The binder studied here covers a short helix near the C-terminus of a cupin domain-containing protein from Sphingomonadaceae, together with the loop leading into it.

Target sequence: MRIYRHSECDVLAEMTTDGFGFAREIAHEQGINLGVVALGEKSDNPASVMLLQLPPGHVLERHAHNTHRMEVVVKGSVLTPDGQELRSGDVFTSGPGEFYGPLTAGPEGCMSVEIFGDIQGMAPRASADASPEHAAMIASIGKRTLENLPE

The binder is a nanobody, numbered sequentially along its chain, and it starts as: QVQLVESGGGLVQAGGSLRLACIASGRTSGIYIMAWFRQAPGKEREFVAAIFLRSGNTYYGESVKGRFTISRDNAKNTVYLQMNRLKPEDTAVYFCAAEEKYRGGSGRVVKETFWGQGTQVTVSS

Structure prediction before any mutation:
């Protein structure tokens, strides 16, 4: 059993699987903090978990993943485009290729846990209406993800 | 206001090359990224390439990696798309886009995207 205490270390950095530090670098450029862990050997294409921290008012643009996913709000809130507010304990899911968002973090930000069915499918895919910066970020994540997966 | 004008489109044989240009004019000081998108008839608009104007960092859509190169001339507020080894599936209207950011009255970053009117690229088999 390995314990990470937020009072003693940067938990999101310490939990991140070797080779996925790039995701943290890209997220920090957007004002986002996250940690990513693969639940097994990368060669097995295992499930993965992302702990995600959005600052207040942050807008995550609409995107999709090429795998099943589930997201649990742990702290704070997000607002969906149809006006639904998701708070601590609320859960939302999407299937492969299903676009969701934009999501707007509430006044206290949002901390959530995102579970992906496999690491090959976790890289996001931009919608047709993506802004230039969002599309570039998506492309960078896709490239870096492939570089960190076994062939 | 930012205006974007694309040029360099046309008809080319498969395997050939074209170079697109996009000139930004008007109030351009806040532009930090310029990009190319494309839209073929009956398809959704697709990201092609982007360049951050300050760093020069570049990004490419999966379908064009290794064939297309985006570059910039900051003195002319111009970006270029060099398209090599063109295929019939590259046939589309190519749009230039630019994103501006600035700090608003609340202290928040405000972002705005501007689009050109597009230039047609047709690749014959």
């Amino acid at each position: 059993m390995r314990i990470y205490r937020h009072s003693e270390c940067d938990v999101l950095a310490e939990m991140t699987t070797d080779g996925f530090g790039f995701a943290r670098e890209i997220a920090h450029e957007q004002g986002i903090n996250l940690g990513v862990v693969a639940l097994g050997e990368k060669s097995d294409n295992p499930a993965s978990v992302m702990l995600l921290q959005l600052p207040p008012g942050h807008v995550l643009e609409r995107h999709a993943h090429n795998t099943h996913r589930m997201e649990v709000v742990v702290k704070g809130s997000v607002l969906t485009p149809d006006g639904q507010e998701l708070r601590s304990g609320d859960v939302f899911t999407s299937g492969p290729g299903e676009f969701y968002g934009p999501l707007t973090a509430g006044p206290e930000g949002c901390m959530s846990v995102e579970i992906f069915g496999d690491i090959q499918g976790m890289a996001p895919r931009a919608s047709a209406d993506a802004s230039p910066e969002h599309a570039a970020m998506i492309a960078s994540i896709g490239k870096r993800t492939l570089e960190n997966l076994p062939e | 206001q930012v205006q974007l004008v694309e040029s360099g489109g046309g008809l080319v044989q498969a395997g050939g090359s074209l170079r697109l240009a996009c000139i930004a004019s008007g109030r351009t000081s806040g532009i930090y990224i310029m990009a190319w998108f494309r839209q073929a008839p009956g398809k959704e608009r697709e990201f092609v390439a982007a360049i951050f104007l300050r760093s020069g960092n570049t990004y490419y859509g999966e379908s064009v990696k290794g064939r297309f190169t985006i570059s910039r001339d900051n003195a002319k507020n111009t970006v270029y798309l060099q398209m090599n080894r063109l295929k019939p599936e590259d046939t589309a209207v190519y749009f230039c886009a630019a994103e501006e950011k600035y700090r608003g009255g609340s202290g928040r970053v405000v972002k705005e995207t501007f689009w050109g009117q597009g230039t047609q690229v047709t690749v014959s088999s």

On the target, the loop runs from Ala128 to Ser131, and the helix presents the ring of Pro132, the acidic Glu133, and the small Ala135, Ala136, Ala139 and Ser140. Residues numbered below 128 are the binder's unless assigned to the target.

Every structure and change in binding described here is predicted, not measured. Each design mutates the incumbent, the best design so far, and its mutations carry forward only if it beats that incumbent.

## Design 1

Problem: Tyr32 in CDR1 lies against the target's Glu133 and hydrogen-bonds to it, while Asn57 in CDR2 and Glu100 in CDR3 make no lasting contact. Do Y32F, N57K and E100T make a better binder?

Solution: Yes, it is predicted to be the better binder, and becomes the incumbent. Phe32 gives up the hydrogen bond but still rests on Glu133; Lys57 and Thr100 form no stable contact. A more positive binder may suit this acidic patch, though no mutation can be credited alone.

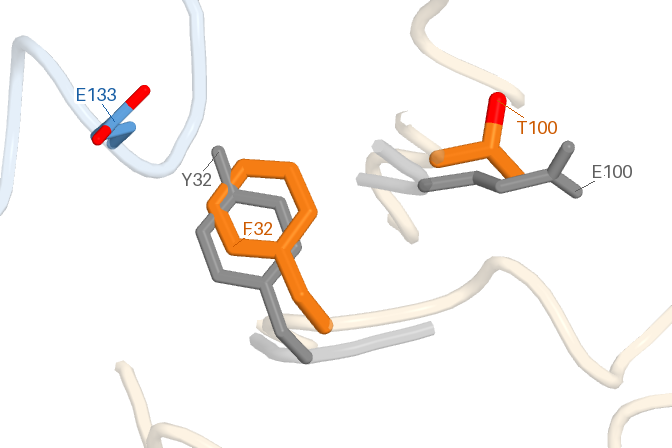
Y32F and E100T near Glu133, with old side chains gray, new ones orange and target residues blue. In every panel, a dashed line is a polar contact in that particular model; the text counts only contacts that most of the models share.

## Design 2

Problem: Phe32 rests on the target's Glu133, and Thr113 in CDR3 on Pro132. Can we order F32I with T113P without losing binding?

Solution: No, predicted binding drops. Both new residues only graze their partners, and Ala35 loses Pro132, although Phe52 now meets Glu133. Looser packing at the start of the helix is the likely cost.

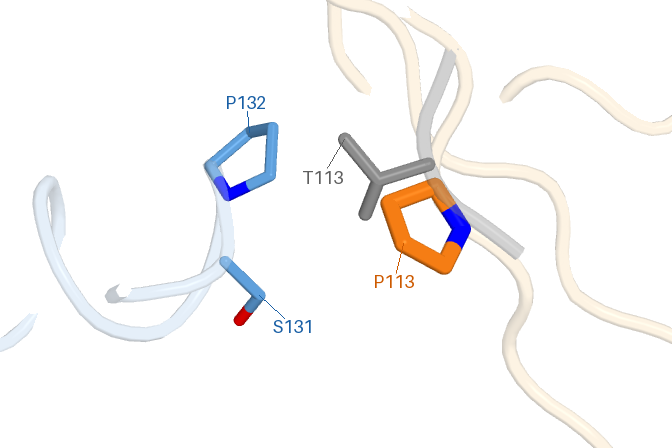
T113P beside the target's Ser131 and Pro132.

## Design 3

Problem: Ile33 in CDR1 sits against the target's Pro132. In CDR2, Phe52 brushes Glu133 and Ala136, and Tyr59 covers Ala136 and Ser140. How would you characterise I33H, F52Y and Y59K together?

Solution: Predicted binding is severely impaired, with no reliable bound structure. Histidine and lysine may be too polar for the proline and alanine surfaces they inherit.

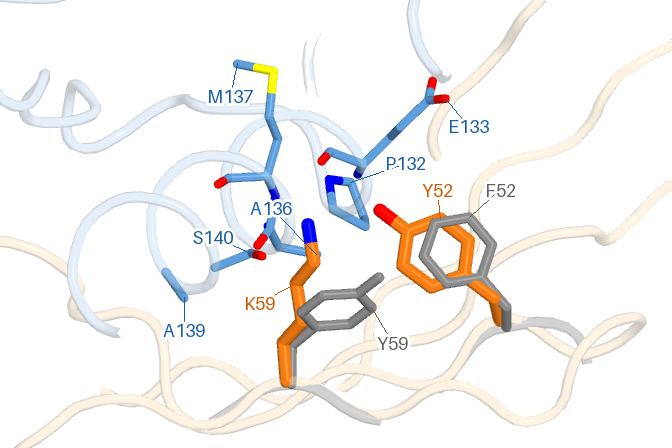
Y59K and F52Y, overlaid on the incumbent's pose, along the target helix from Pro132 to Ser140.

## Design 4

Problem: Ala50 in CDR2 just reaches the target's Ala136, and Lys111 in CDR3 forms a salt bridge with Glu133. Is A50L with K111I a gain-of-binding variant?

Solution: No, it is predicted to lose much of its binding and cannot be placed with confidence. Isoleucine cannot pair with a carboxylate, and leucine may crowd the helix; either could be responsible.

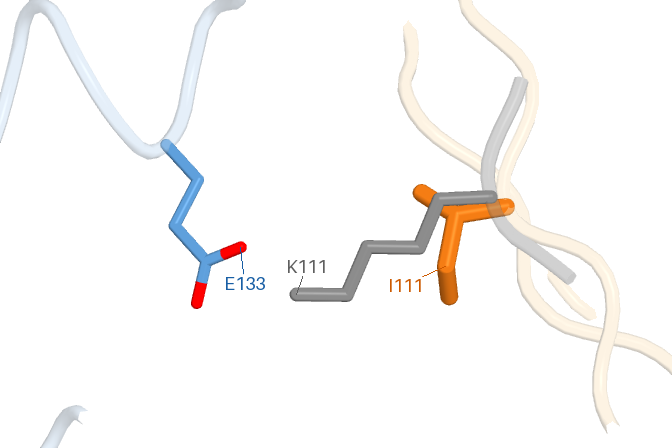
K111I, overlaid on the incumbent's pose, near the target's Glu133.

## Design 5

Problem: Phe32 and Ile33 lie against the target's Glu133 and Pro132, respectively. Is F32Y with I33W an upgrade?

Solution: No, it is a large predicted downgrade, and the binding mode becomes uncertain. Tyr32 was compatible with the starting complex, so suspicion falls on tryptophan, probably too bulky beside Pro132.

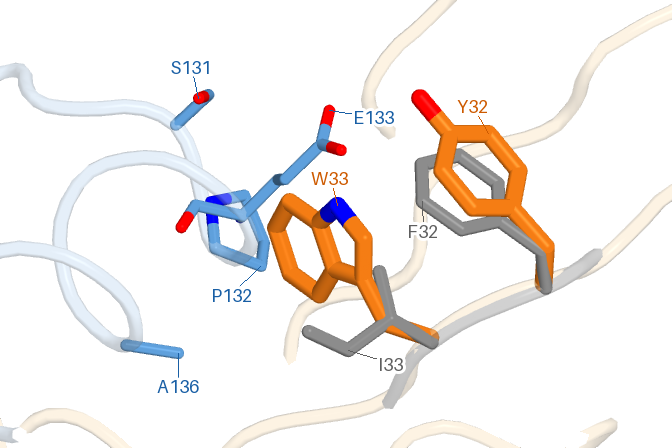
I33W and F32Y, overlaid on the incumbent's pose, near the target's Pro132 and Glu133.

## Design 6

Problem: Ala35 in CDR1 contacts the target's Pro132, and Phe52 skims Glu133 and Ala136. How does A35I with F52N look for binding?

Solution: Very poor: predicted binding deteriorates sharply, and no trustworthy complex emerges. Alanine already reaches the proline, so isoleucine may have no room, though the lost ring at 52 could contribute.

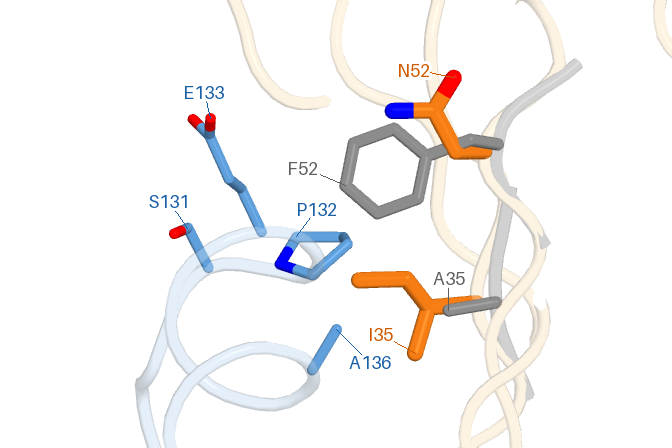
A35I and F52N, overlaid on the incumbent's pose, near the target's Pro132, Glu133 and Ala136.

## Design 7

Problem: Phe52 skims the target's Glu133 and Ala136. Glu99 in CDR3 rests on Pro132 and hydrogen-bonds to the backbone of Glu133, close to that residue's negative charge. Do F52Y and E99Q make a better binder?

Solution: Yes, it is predicted to bind better, and becomes the incumbent. Gln99 keeps the packing and the hydrogen bond without the like charge, while Tyr52 only grazes Glu133. Relief of repulsion is the likeliest reason, although the mutations are not tested separately.

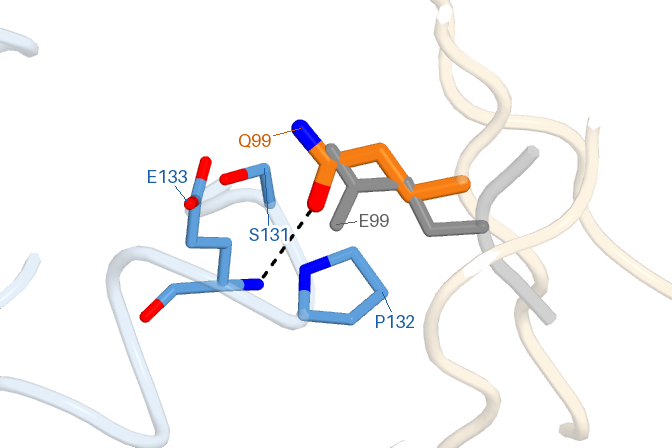
E99Q beside the target's Ser131, Pro132 and Glu133.

## Design 8

Problem: Phe32 lies against the target's Glu133, which Tyr52 touches lightly. Can we order F32W with Y52P without losing binding?

Solution: No, binding is expected to fall steeply. Trp32 still meets Glu133, and Pro52 has no lasting contact. Such small contact changes hardly explain the loss; proline may distort CDR2.

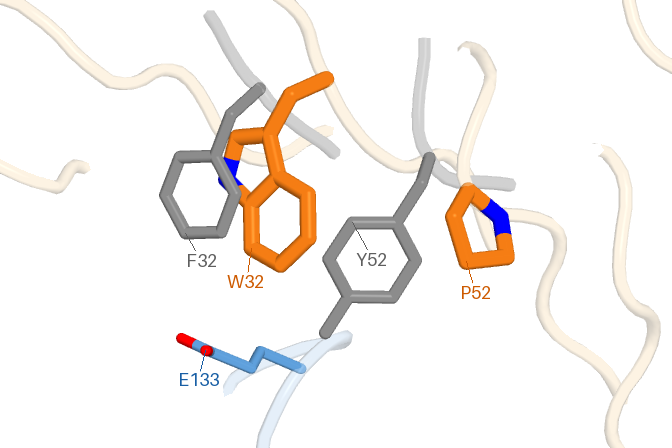
F32W and Y52P near the target's Glu133.

## Design 9

Problem: Tyr59 covers the target's Ala136 and Ser140, while Arg108 in CDR3 brushes the target's Gly57 and Pro107. How would you characterise Y59R with R108S?

Solution: Predicted binding is impaired. Arg59 reaches the same residues as tyrosine, and Ser108 falls out of contact. A flexible, charged chain may cover these small residues less well than a ring, or Arg108 may be missed.

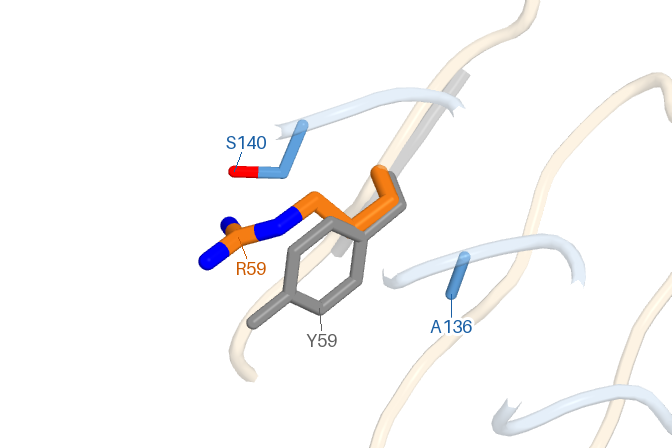
Y59R against the target's Ala136 and Ser140.

## Design 10

Problem: Tyr52 grazes the target's Glu133, and Tyr59 lies over Ala136 and Ser140. Is Y52E with Y59F a gain-of-binding variant?

Solution: No, the predicted effect is about neutral, so the incumbent stays. Phe59 preserves the packing, and Glu52 makes no stable contact. This suggests that the hydroxyl at 59 is dispensable and that Tyr52 contributes little directly.

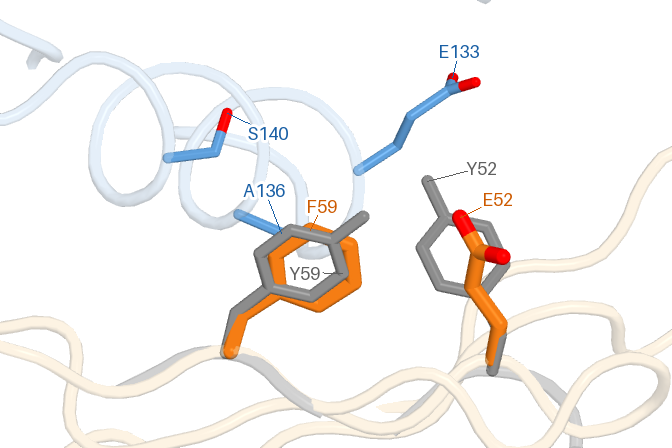
Y59F and Y52E near the target's Glu133, Ala136 and Ser140.

## Design 11

Problem: Phe32 rests on the target's Glu133, and Lys57 now brushes the target's Glu29. Is F32L with K57E an upgrade?

Solution: No, it is a large predicted downgrade. Leu32 scarcely reaches Glu133, echoing isoleucine in design 2, and Glu57 loses contact. Weaker packing and a charge reversal near an acidic residue may both count.

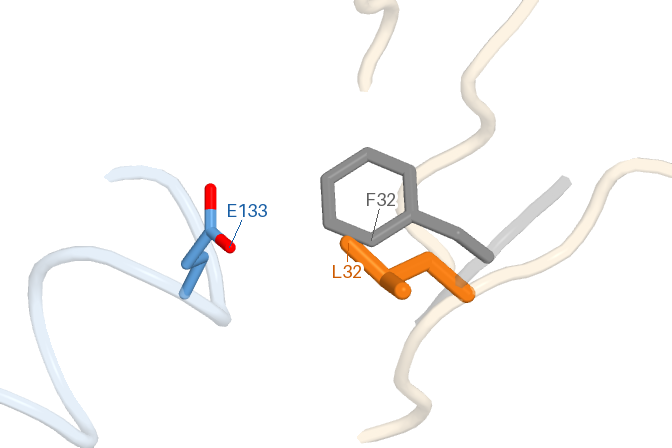
F32L beside the target's Glu133.

## Design 12

Problem: Ala50 lightly touches the target's Ala136, and Tyr52 does the same to Glu133. How does A50V with Y52H look for binding?

Solution: Very poor, with a steep predicted decline. Yet Val50 now presses against Pro132 and Ala136, Ile33 gains Glu133, and His52 grazes Ala136. The contacts do not explain the result, unless the added bulk at 50 strains the fit.

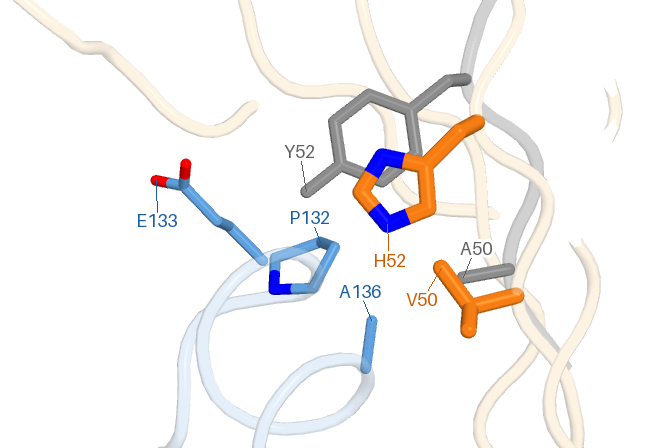
A50V and Y52H near the target's Pro132, Glu133 and Ala136.

## Design 13

Problem: Phe32 lies against the target's Glu133, while Ala50 just reaches Ala136 and Ala97 in CDR3 just reaches Pro132. Do F32K, A50L and A97W make a better binder?

Solution: No, it is predicted to be a much poorer binder, with no dependable placement. Enlarging both alanines plausibly blocks the helix, and a lysine that might pair with Glu133 brings no rescue.

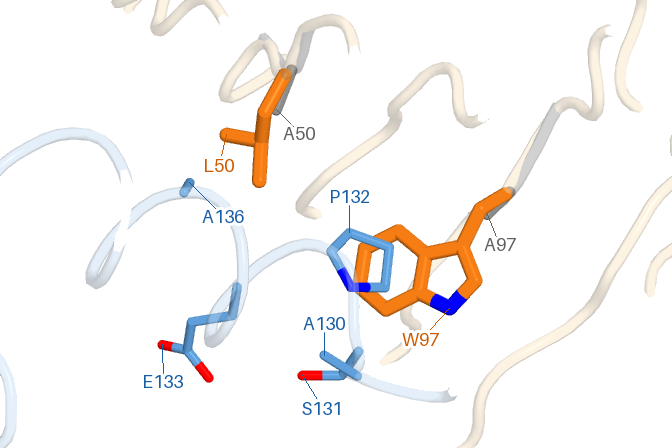
A50L and A97W, overlaid on the incumbent's pose, near the target's Pro132 and Ala136.

## Design 14

Problem: Phe32 and Thr113 meet the target's Glu133 and Pro132, respectively, and Arg108 brushes the target's Gly57 and Pro107. Can we order F32R, R108Q and T113Y without losing binding?

Solution: No, predicted binding drops sharply, and the complex is too uncertain to read contacts from. Losing the ring at 32 or crowding Pro132 with tyrosine could each be the cause.

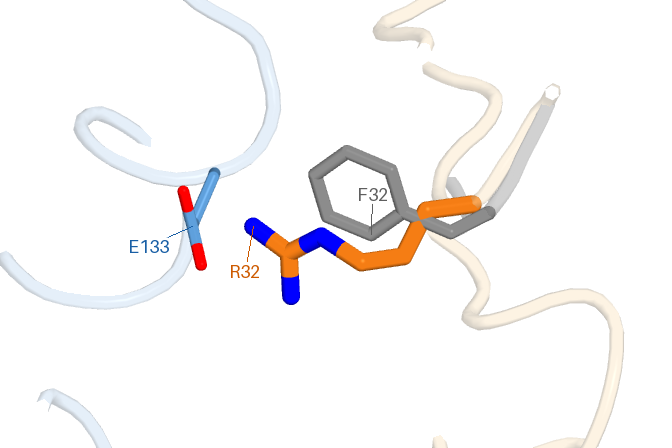
F32R, overlaid on the incumbent's pose, near the target's Glu133.

## Design 15

Problem: Phe32 rests on the target's Glu133 and Ile33 on Pro132. Gln99 contacts Pro132 and hydrogen-bonds to the Glu133 backbone. How would you characterise F32I, I33S and Q99E together?

Solution: Predicted binding is badly impaired, and no convincing pose remains. The design shrinks the nonpolar CDR1 side chains and restores the negative charge at 99, and these effects probably add up.

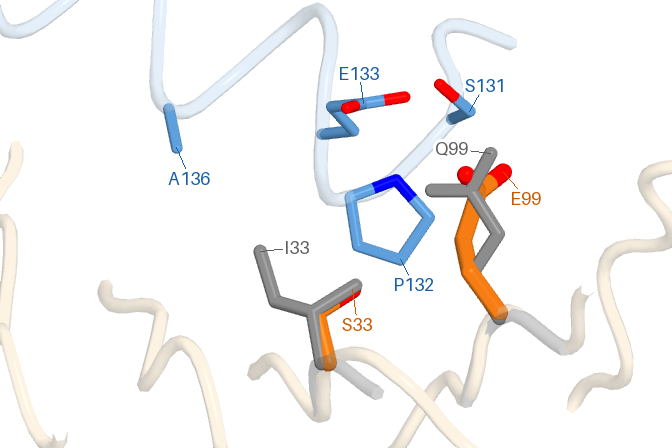
Q99E and I33S, overlaid on the incumbent's pose, near the target's Pro132 and Glu133.

## Design 16

Problem: Tyr52 grazes the target's Glu133, Ala97 grazes Pro132, and Lys111 forms its salt bridge with Glu133. Do Y52L, A97G and K111R amount to a gain-of-binding variant?

Solution: No, the predicted loss is large. Arg111 keeps the salt bridge and adds packing, Gly97 stays marginally in touch, Trp115 gains Pro132, and Leu52 loses contact. These contacts leave the loss unexplained; glycine may loosen the base of CDR3.

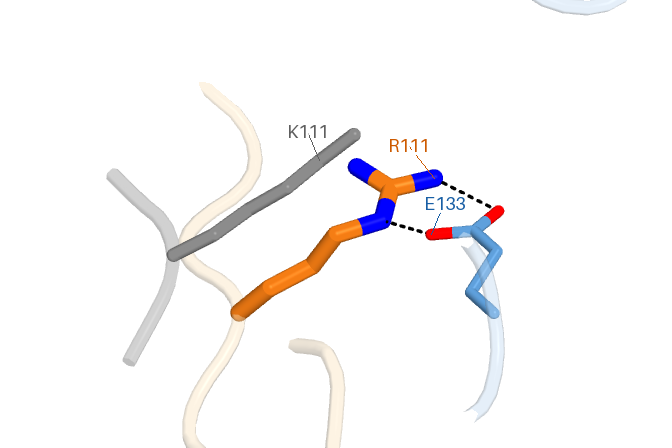
K111R beside the target's Glu133.

## Design 17

Problem: Tyr59 covers the target's Ala136 and Ser140, and Ala97 lightly touches Pro132. Is Y59L with A97P an upgrade?

Solution: No, it is a predicted downgrade, even though Leu59 adds Ala139 to its partners and Pro97 sits more firmly against Pro132. The cost may lie in losing the flat ring at 59 or in proline's constraint on the backbone.

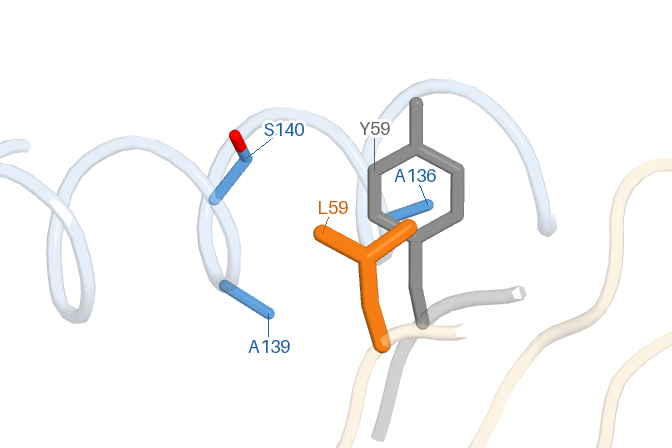
Y59L against the target's Ala136, Ala139 and Ser140.

## Design 18

Problem: Ala97 just reaches the target's Pro132, while Gln99 rests on it and hydrogen-bonds to the Glu133 backbone. How does A97I with Q99N look for binding?

Solution: Very poor: predicted binding deteriorates greatly. Ile97 presses on Pro132 and Asn99 keeps glutamine's contacts, but Phe37 and Thr113 lose Pro132, and Glu44 loses Ala128. The bulkier isoleucine or the shorter asparagine probably shifts the target away from these neighbours.

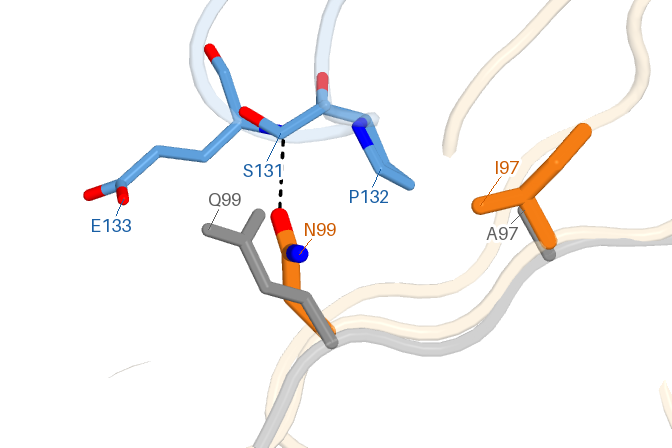
Q99N and A97I near the target's Ser131, Pro132 and Glu133.

## What the target wants

The best design overall is design 7, which carries Y32F, F52Y, N57K, E99Q and E100T. It is predicted to bind far better than the start, with a confidently modelled interface.

Final sequence: QVQLVESGGGLVQAGGSLRLACIASGRTSGIFIMAWFRQAPGKEREFVAAIYLRSGKTYYGESVKGRFTISRDNAKNTVYLQMNRLKPEDTAVYFCAAQTKYRGGSGRVVKETFWGQGTQVTVSS

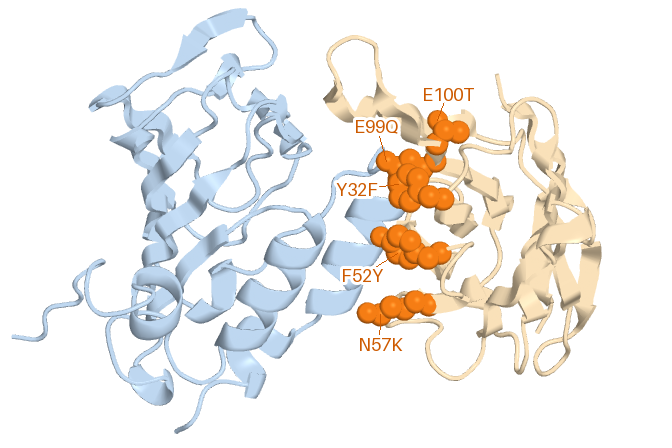
The final complex, with the target pale blue, the binder pale orange and side chains that differ from the start as orange spheres.

The predictions favor a snug, largely nonpolar pocket around the target's Pro132, lined by the binder's Ile33, Ala35, Phe37, Gln99 and Thr113. At the target's Glu133, they favor phenylalanine at 32, a salt bridge from Lys111, and neutral glutamine at 99 to hydrogen-bond to the backbone.

Farther along the helix, aromatic rings suit the small target residues: Phe47 covers Ala135, Ala136 and Ala139, and tyrosine or phenylalanine at 59 covers Ala136 and Ser140. At the loop, Glu44 rests on Ala128 and Arg45 hydrogen-bonds to its backbone. These framework contacts are never mutated, so their worth is untested.

Because mutations always come in groups, each preference is an inference. With that caution, the predictions argue against enlarging the alanines at 35, 50 and 97, replacing Ile33, removing the rings at 32 and 59, or placing an acid at 99. Extra contacts alone do not earn better predicted binding; this target appears to favor a close fit with little charge repulsion.